Target, a DUF4286 family protein from Sphingobacteriaceae: MILYNVTIILENEIQIEWLNWMQREQIPAIMGTDCFISSRLLKVVDSPNEGVTYCVQFISDSIQKLNEFKEKHEGLLNANTPIEFNNKVVIFPTVMEFIDNQ

Starting nanobody: EVQLVESGGGLVQPGGSLRLSCAASGRTISDYTMAWFRQAPGQEREFVAGIFRVNGIILYADSVRGRFTNSRDNSKNTLYLQMNSLRAEDTAVYYCAASKAKFNTNWYEASAYDYWGQGTLVTVSS

Co-folded model of the target and the binder:
Amino acid sequence: MILYNVTIILENEIQIEWLNWMQREQIPAIMGTDCFISSRLLKVVDSPNEGVTYCVQFISDSIQKLNEFKEKHEGLLNANTPIEFNNKVVIFPTVMEFIDNQ
Amino acid sequence: EVQLVESGGGLVQPGGSLRLSCAASGRTISDYTMAWFRQAPGQEREFVAGIFRVNGIILYADSVRGRFTNSRDNSKNTLYLQMNSLRAEDTAVYYCAASKAKFNTNWYEASAYDYWGQGTLVTVSS
């Protein structure tokens, strides 16, 4: 199992709008690529960074599907972002492999 | 306002190395998202490497990952770009850039940066 972890750091003031957009539009768009089997949206508690930090975790059961996402669809992470969030949000994707069977 | 001055460019053979410096004055570089861009003849400026204000993470363009190392020296208020295993396609004018945005959404685009150095020419020629 492969985890495509997207860390998001954003201004406090756009949280409500960003959460609505992320849940209603961006997550469905990424899930619609069929590269991932599930997603999870998390807020980081007590983040040391400026602003508010969230993670969206996309789980793939196939390294081939993750590679397909990165080759064909990774541009969606930035291209779909509404212009009103410009310079109010930044994202950092990280690929992880599950080590523990728990 | 920050002023940026690049140095260290020159002529080098393929497989060689160069180290670029970006000396900053006026403001502390840790207050900015800092990046290296390059521009080859007839092309737009392209992102090479960056270090982000919000979390200190260093990112590289895929074309230079594993060959280039971005670093900073806070005591000298200077960024460095160590370029190894140079190739002909690395020939370009290299620019240091700074963005005053706290959350630089479009960090991969030159238009997202407010302050620029004059550039330093790197020529990789057989």

The site centers on target strands bearing the hydrophobic I9, V89, V90 and F92, bordered by loops with the acidic E11 and E50 and the polar N86 and N87. The nanobody meets it with CDR2 (around positions 52–59) and CDR3 (around 101–108). Numbering is sequential along each chain and follows no antibody scheme. All structures and outcomes here are computed, not measured, and real binding may differ.

Binder R53 forms a salt bridge with target E50, binder F103 nestles among target I9–E11, E50, G51, K88 and V89, and binder Y108 rests on target N78. Which direction does binding move with R53D, F103Y and Y108K?

Prediction: Sharply downward, with no reliable bound pose. Placing aspartate opposite a glutamate plausibly turns attraction into repulsion, though any of the swaps could contribute.

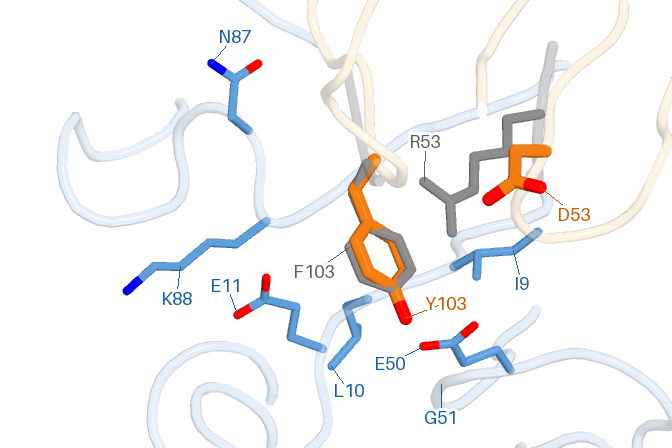
F103Y and R53D near target I9, E11 and E50, with old side chains gray, new ones orange and target residues blue. These views use one predicted model apiece and draw its polar contacts as dashes; the description keeps to bonds found in a majority of the models.

Binder F52 lies against target F92, binder T105 hydrogen-bonds to the backbone of target N87 and V89, and binder N106 hydrogen-bonds to target N86. Is binding lost with F52I, T105R and N106S, together with F103L?

Prediction: Yes, it declines steeply, and the complex becomes uncertain. Among other possible causes, a long arginine may be unable to reproduce threonine's close backbone bonds.

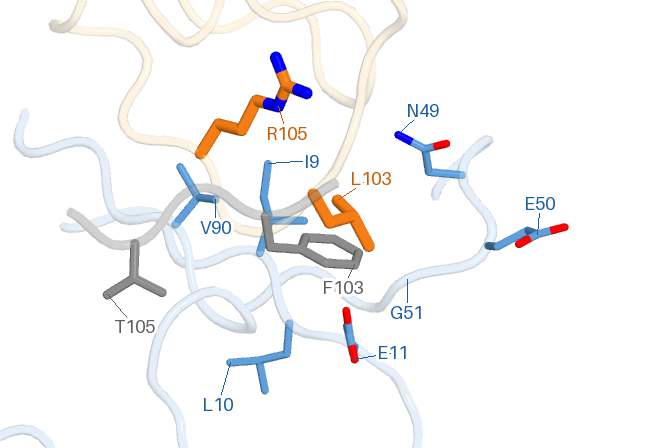
F103L and T105R near target I9, E11, E50 and V90.

At three of those same contacts, should I expect F52I, F103K and T105S to boost binding?

Prediction: No, expect a large decline. No convincing pose emerges, perhaps because lysine brings a charge where a ring lay against hydrophobic strand residues.

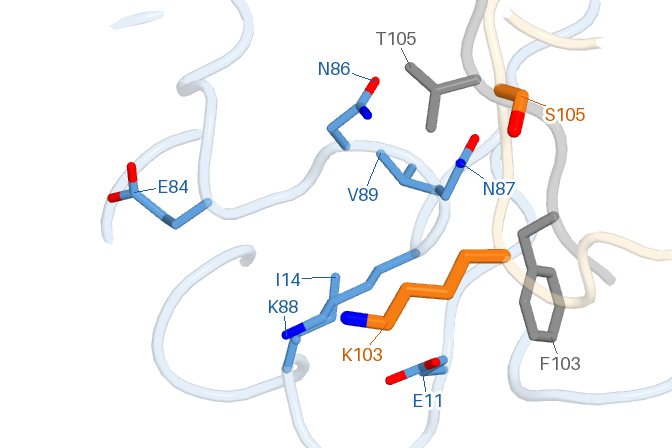
F103K and T105S, overlaid on the earlier pose, near target E11, N87 and V89.

Binder V54 touches target I9, while binder F52 and L59 share target F92. Should I prioritize F52Q, V54T and L59Q when choosing which binders to make?

Prediction: No, binding falls far, and the binder has no dependable placement. All three swaps add polarity, which probably suits this greasy patch poorly.

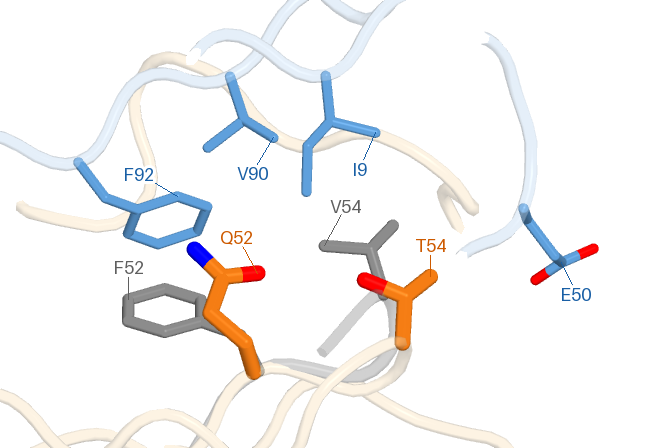
V54T and F52Q, overlaid on the earlier pose, near target I9, V90 and F92.

Binder K102 only grazes target E50. Suppose K102F were introduced along with F103Y, N106F and Y108F at the CDR3 contacts already described. What would happen to binding?

Prediction: It would probably weaken greatly. Without a trustworthy pose, the contacts cannot say which swap is responsible.

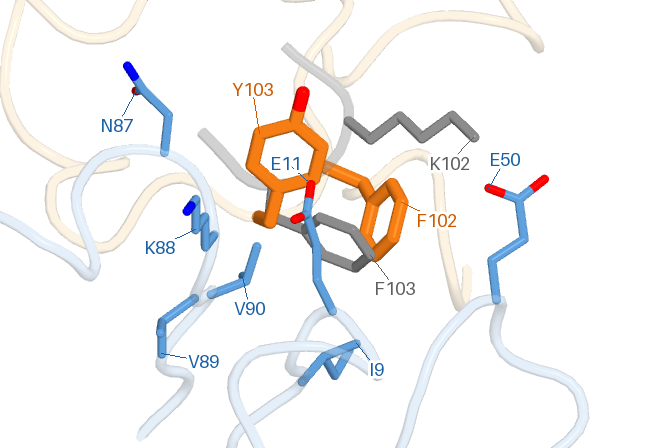
F103Y and K102F near target I9, E11, E50 and V89.

Should N106H, which replaces the binder asparagine hydrogen-bonded to target N86, be avoided?

Prediction: Not necessarily; it is about neutral. Histidine keeps a hydrogen bond to the same residue, so one polar side chain seems to stand in for another. The starting nanobody remains the best design so far.

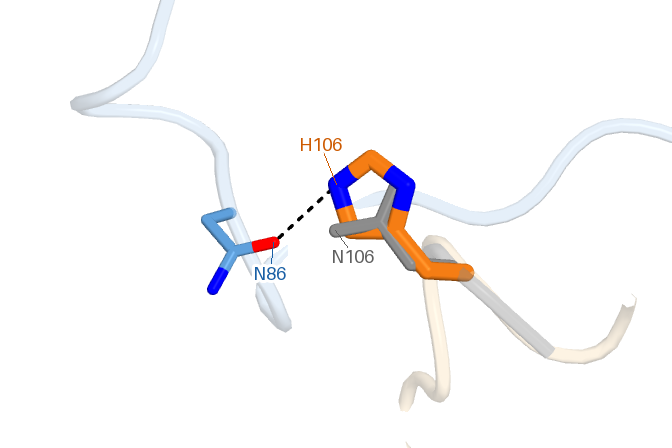
N106H beside target N86.

Binder N55 sits against target I9 and F92. Which direction does binding move with N55R plus F52Y, F103Y and N106G?

Prediction: Far downward, with no settled pose. Larger side chains might crowd CDR2 and glycine might loosen CDR3, but neither effect is isolated.

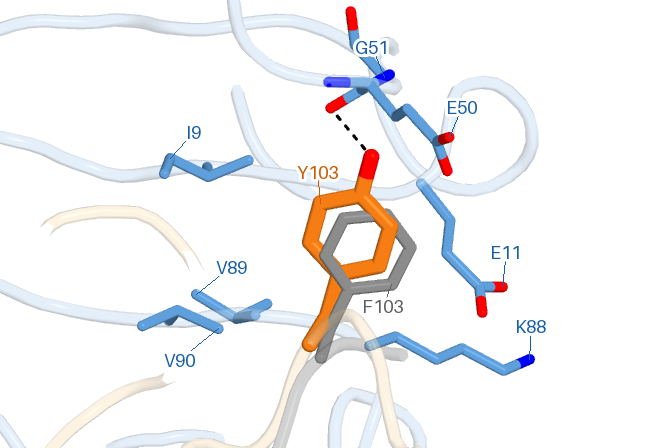
F103Y near target I9, E11, E50 and V89.

Binder I57 has no steady contact, binder N104 brushes target N87, V89 and V90, and binder Y108 meets the target's helical N78. Is binding lost with I57V, N104L and Y108W?

Prediction: No, it is gained. Binder V57 now touches target F92, while the leucine and tryptophan keep their predecessors' partners. Better nonpolar packing may explain the gain, though no single swap can be credited. All three carry forward in the best design so far.

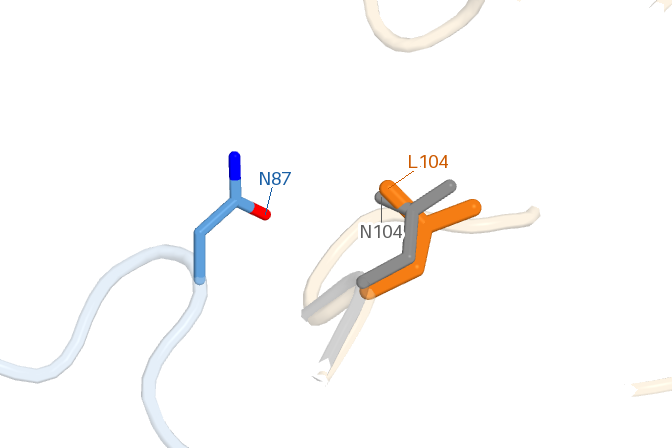
N104L beside target N87.

Binder V54 now contacts target I9 and F92, binder F103 retains its broad contact around target I9 and V89, and binder W108 lies on target N78. Should I expect V54N, F103H and W108H to boost binding?

Prediction: No, expect a steep decline. The pose is unresolved, plausibly because three contacts give up hydrophobic surface at once.

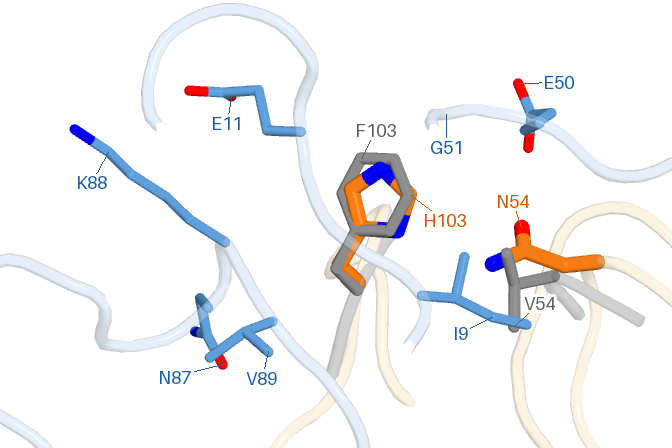
F103H and V54N, overlaid on the earlier pose, near target I9, E50 and V89.

Binder N106 still hydrogen-bonds to target N86. Should I prioritize N106L?

Prediction: Yes, binding rises, and the swap joins the best design so far. Leucine loses the hydrogen bond and only skims target N86, so that bond appears dispensable. The contacts do not explain the gain itself.

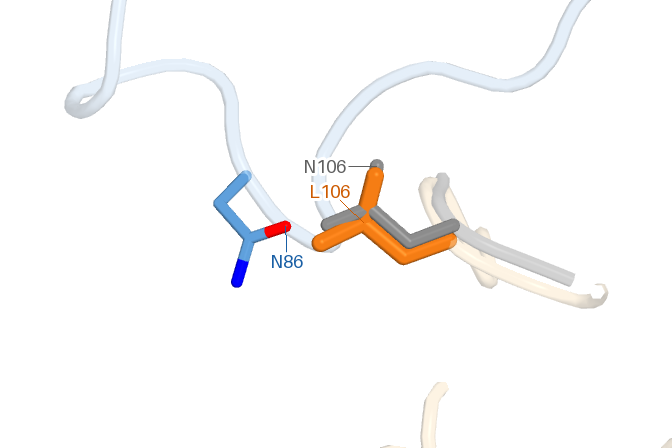
N106L beside target N86.

Binder F52 touches target F92, binder V54 and N55 each touch target I9 and F92, and binder F103 lies between the target's strands and its E50 loop. Suppose F52L, V54I, N55H and F103Y were introduced. What would happen to binding?

Prediction: It would likely improve, and all four swaps are kept. Binder L52 makes only light contact with target V90, while binder I54 spans target I9, E50 and V90. Binder H55 lies against target I9 and N49 and hydrogen-bonds to the backbone of target E50. Binder Y103 covers target I9–E11 and K88–V90.

Elsewhere, binder K102 settles against target E50, the binder's framework D62 gains a salt bridge to target K70, and binder W107 bonds to the backbone of target I91, while binder A101 leaves target N87. Such widespread changes suggest that the swaps together reseat the interface.

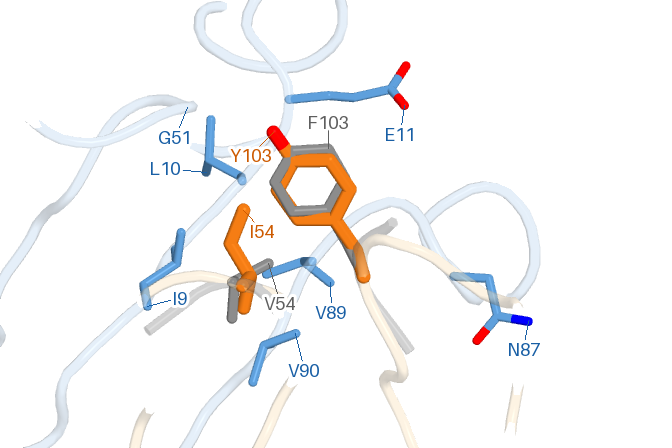
F103Y and V54I near target I9, L10, E11, V89 and V90.

Binder L59 contacts target F92, binder K102 now has a salt bridge to target E50, and binder Y103 covers the strands. Should the combination of L59W, K102N and Y103D be avoided?

Prediction: Yes, binding drops heavily, leaving no credible pose. Likely causes include the lost positive charge and the replacement of a broad ring by a small acid near target E11.

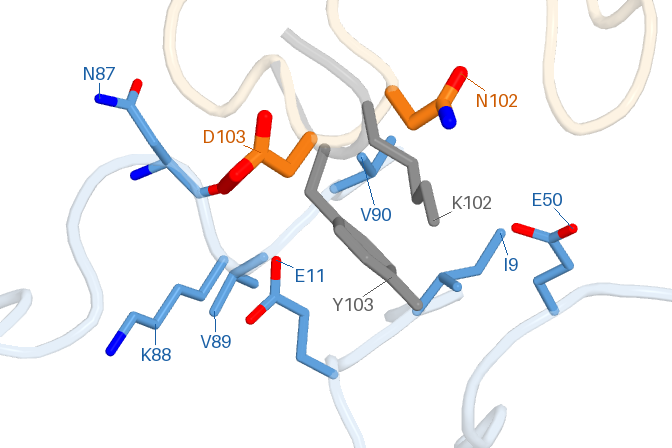
Y103D and K102N near target I9, E11 and E50.

Next to binder Y103, L104 lightly touches target N87, V89 and V90. Binder T105 bonds to the backbone of target N87 and V89, and binder W107 to that of target I91 while leaning on target F92. Which direction does binding move with Y103F, L104I, T105Q and W107L?

Prediction: Strongly downward, with no clear docking. Leucine lacks tryptophan's ring and side-chain donor, and glutamine is longer than threonine, so the hold on the target backbone may be disrupted.

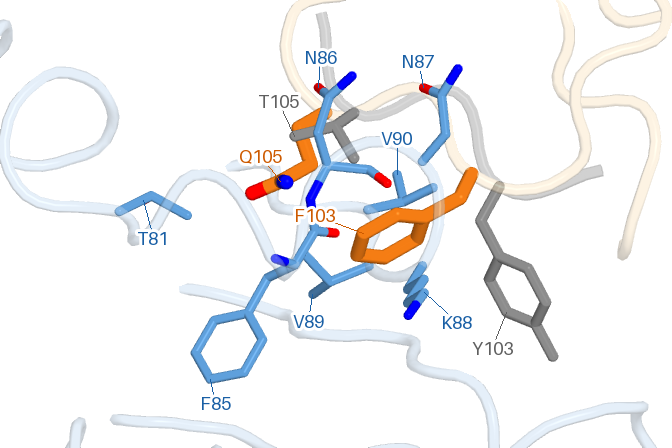
Y103F and T105Q, overlaid on the earlier pose, near target N86, N87 and V89.

Is binding lost with K102N alone, which replaces the binder lysine paired with target E50?

Prediction: Yes, it declines greatly, and no reliable pose remains. Asparagine is shorter and neutral, which suggests that lysine's reach and charge matter beside this acidic loop.

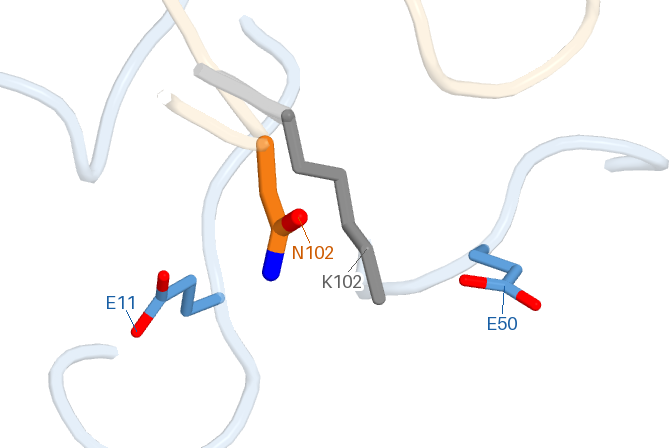
K102N near target E11 and E50.

Binder L52 scarcely reaches target V90. Should I expect L52Q to boost binding?

Prediction: No, expect a large decline. Glutamine does press against target V90, but binder I54 loses target I9 and V90, and binder L59 loses target F92. Leucine may serve mainly to position its hydrophobic neighbors, a job a polar amide does poorly.

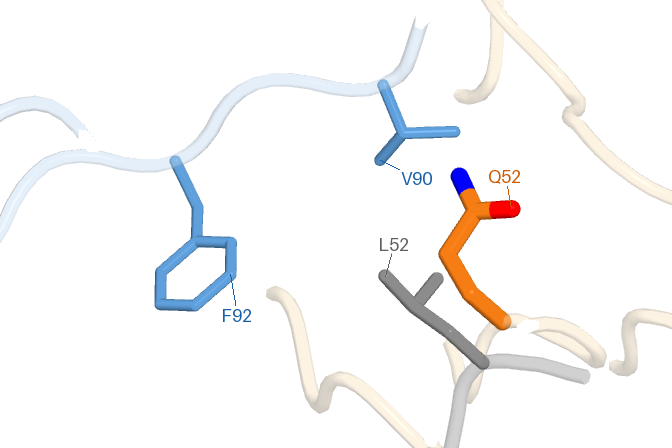
L52Q near target V90 and F92.

Binder H55 engages target I9, N49 and the E50 backbone, binder V57 touches target F92, and binder Y103 lies across the strands. Should I prioritize H55R, V57I and Y103F?

Prediction: No, binding falls. Arginine keeps the backbone bond and adds a hydrogen bond to target T53, and the other two positions keep their partners. However, the contact with target N49 disappears and binder I54 loses target V90, losses that may outweigh the extra bond.

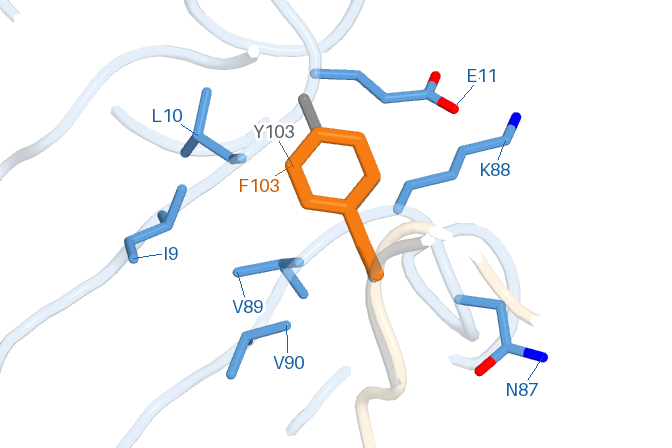
Y103F near target I9, E11, V89 and V90.

Binder W108 rests on target N78. Suppose W108T were introduced. What would happen to binding?

Prediction: It would probably weaken severely, and the pose becomes uncertain. Threonine is presumably too small to cover the helix surface that tyrosine and tryptophan both reach.

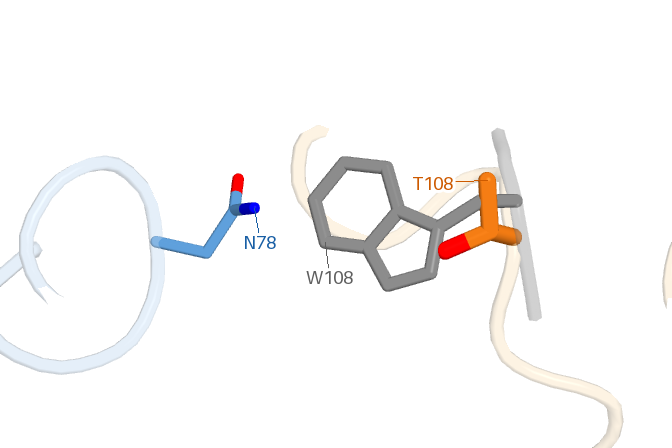
W108T beside target N78.

Binder V57 meets target F92, binder K102 pairs with target E50, and binder L104 and L106 lightly touch target N87 and N86, respectively. Should a variant with V57I, K102N, L104H and L106N be avoided?

Prediction: Yes, binding drops sharply, with no well-defined complex. K102N does this alone and could be sufficient here, so little can be inferred about the others.

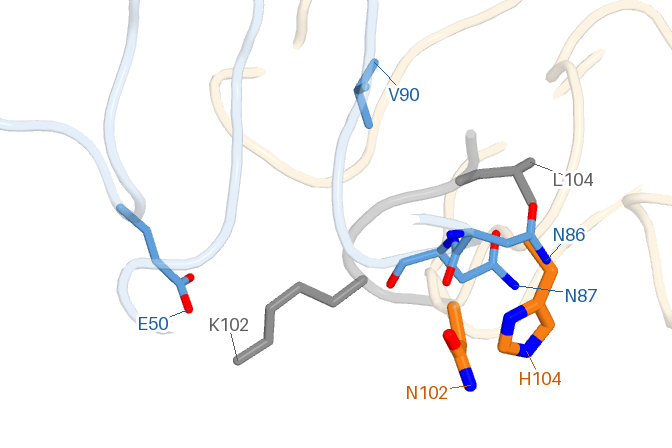
K102N and L104H, overlaid on the earlier pose, near target E50, N86, N87 and V90.

Binder L52 still just grazes target V90. Which direction does binding move with L52F, restoring the starting residue?

Prediction: Far downward. The ring contacts target V90 and F92, but binder I54 and Y103 both lose target V90, and binder H55 loses its bond to the backbone of target E50. Phenylalanine, accommodated earlier, appears too bulky for the rearranged interface.

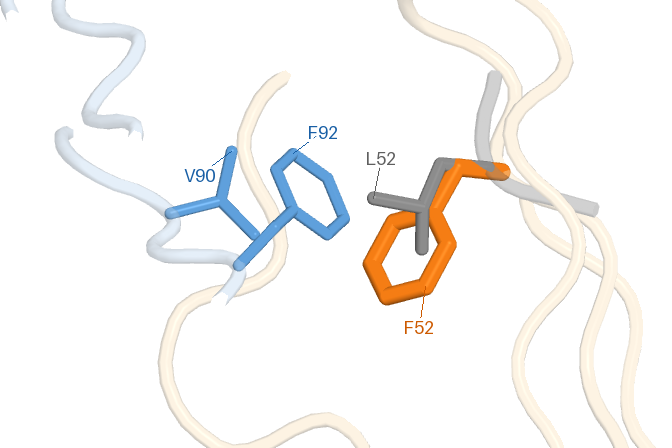
L52F near target V90 and F92.

The best design overall carries F52L, V54I, N55H, I57V, F103Y, N104L, N106L and Y108W. It has a confidently modelled interface and is predicted to bind far better than the starting nanobody.

Final sequence: EVQLVESGGGLVQPGGSLRLSCAASGRTISDYTMAWFRQAPGQEREFVAGILRIHGVILYADSVRGRFTNSRDNSKNTLYLQMNSLRAEDTAVYYCAASKAKYLTLWWEASAYDYWGQGTLVTVSS

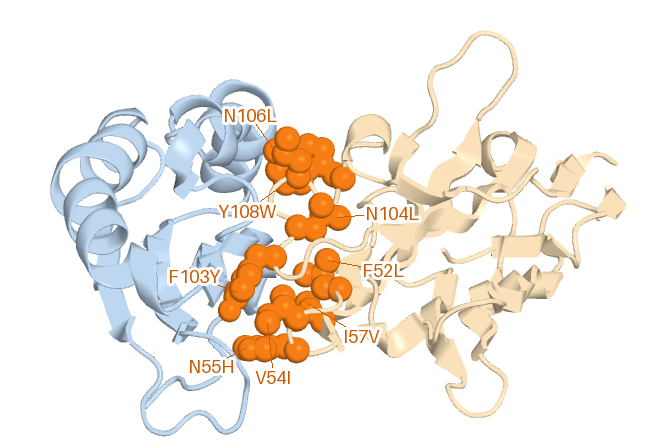
The whole final complex, with the target pale blue, the binder pale orange and the side chains that differ from the start as orange spheres.

Against this target, the predictions favor hydrophobic cover for target I9, V90 and F92, supplied by binder I54, V57 and L59, and a broad aromatic ring at binder 103, tyrosine in the best design. They also favor hydrogen bonds to the target backbone from binder H55, T105 and W107, though the evidence for all these positions comes from combined swaps. Binder D62 adds a salt bridge to target K70 whose importance is untested.

Single swaps give firmer guidance. The predictions prefer lysine at binder 102 opposite target E50, a large aromatic at binder 108 against target N78, and leucine at binder 52 and 106, although neither leucine makes much contact. They disfavor polar replacements across the hydrophobic patch, small or charged residues at binder 103, and added contacts that come at the expense of neighboring ones.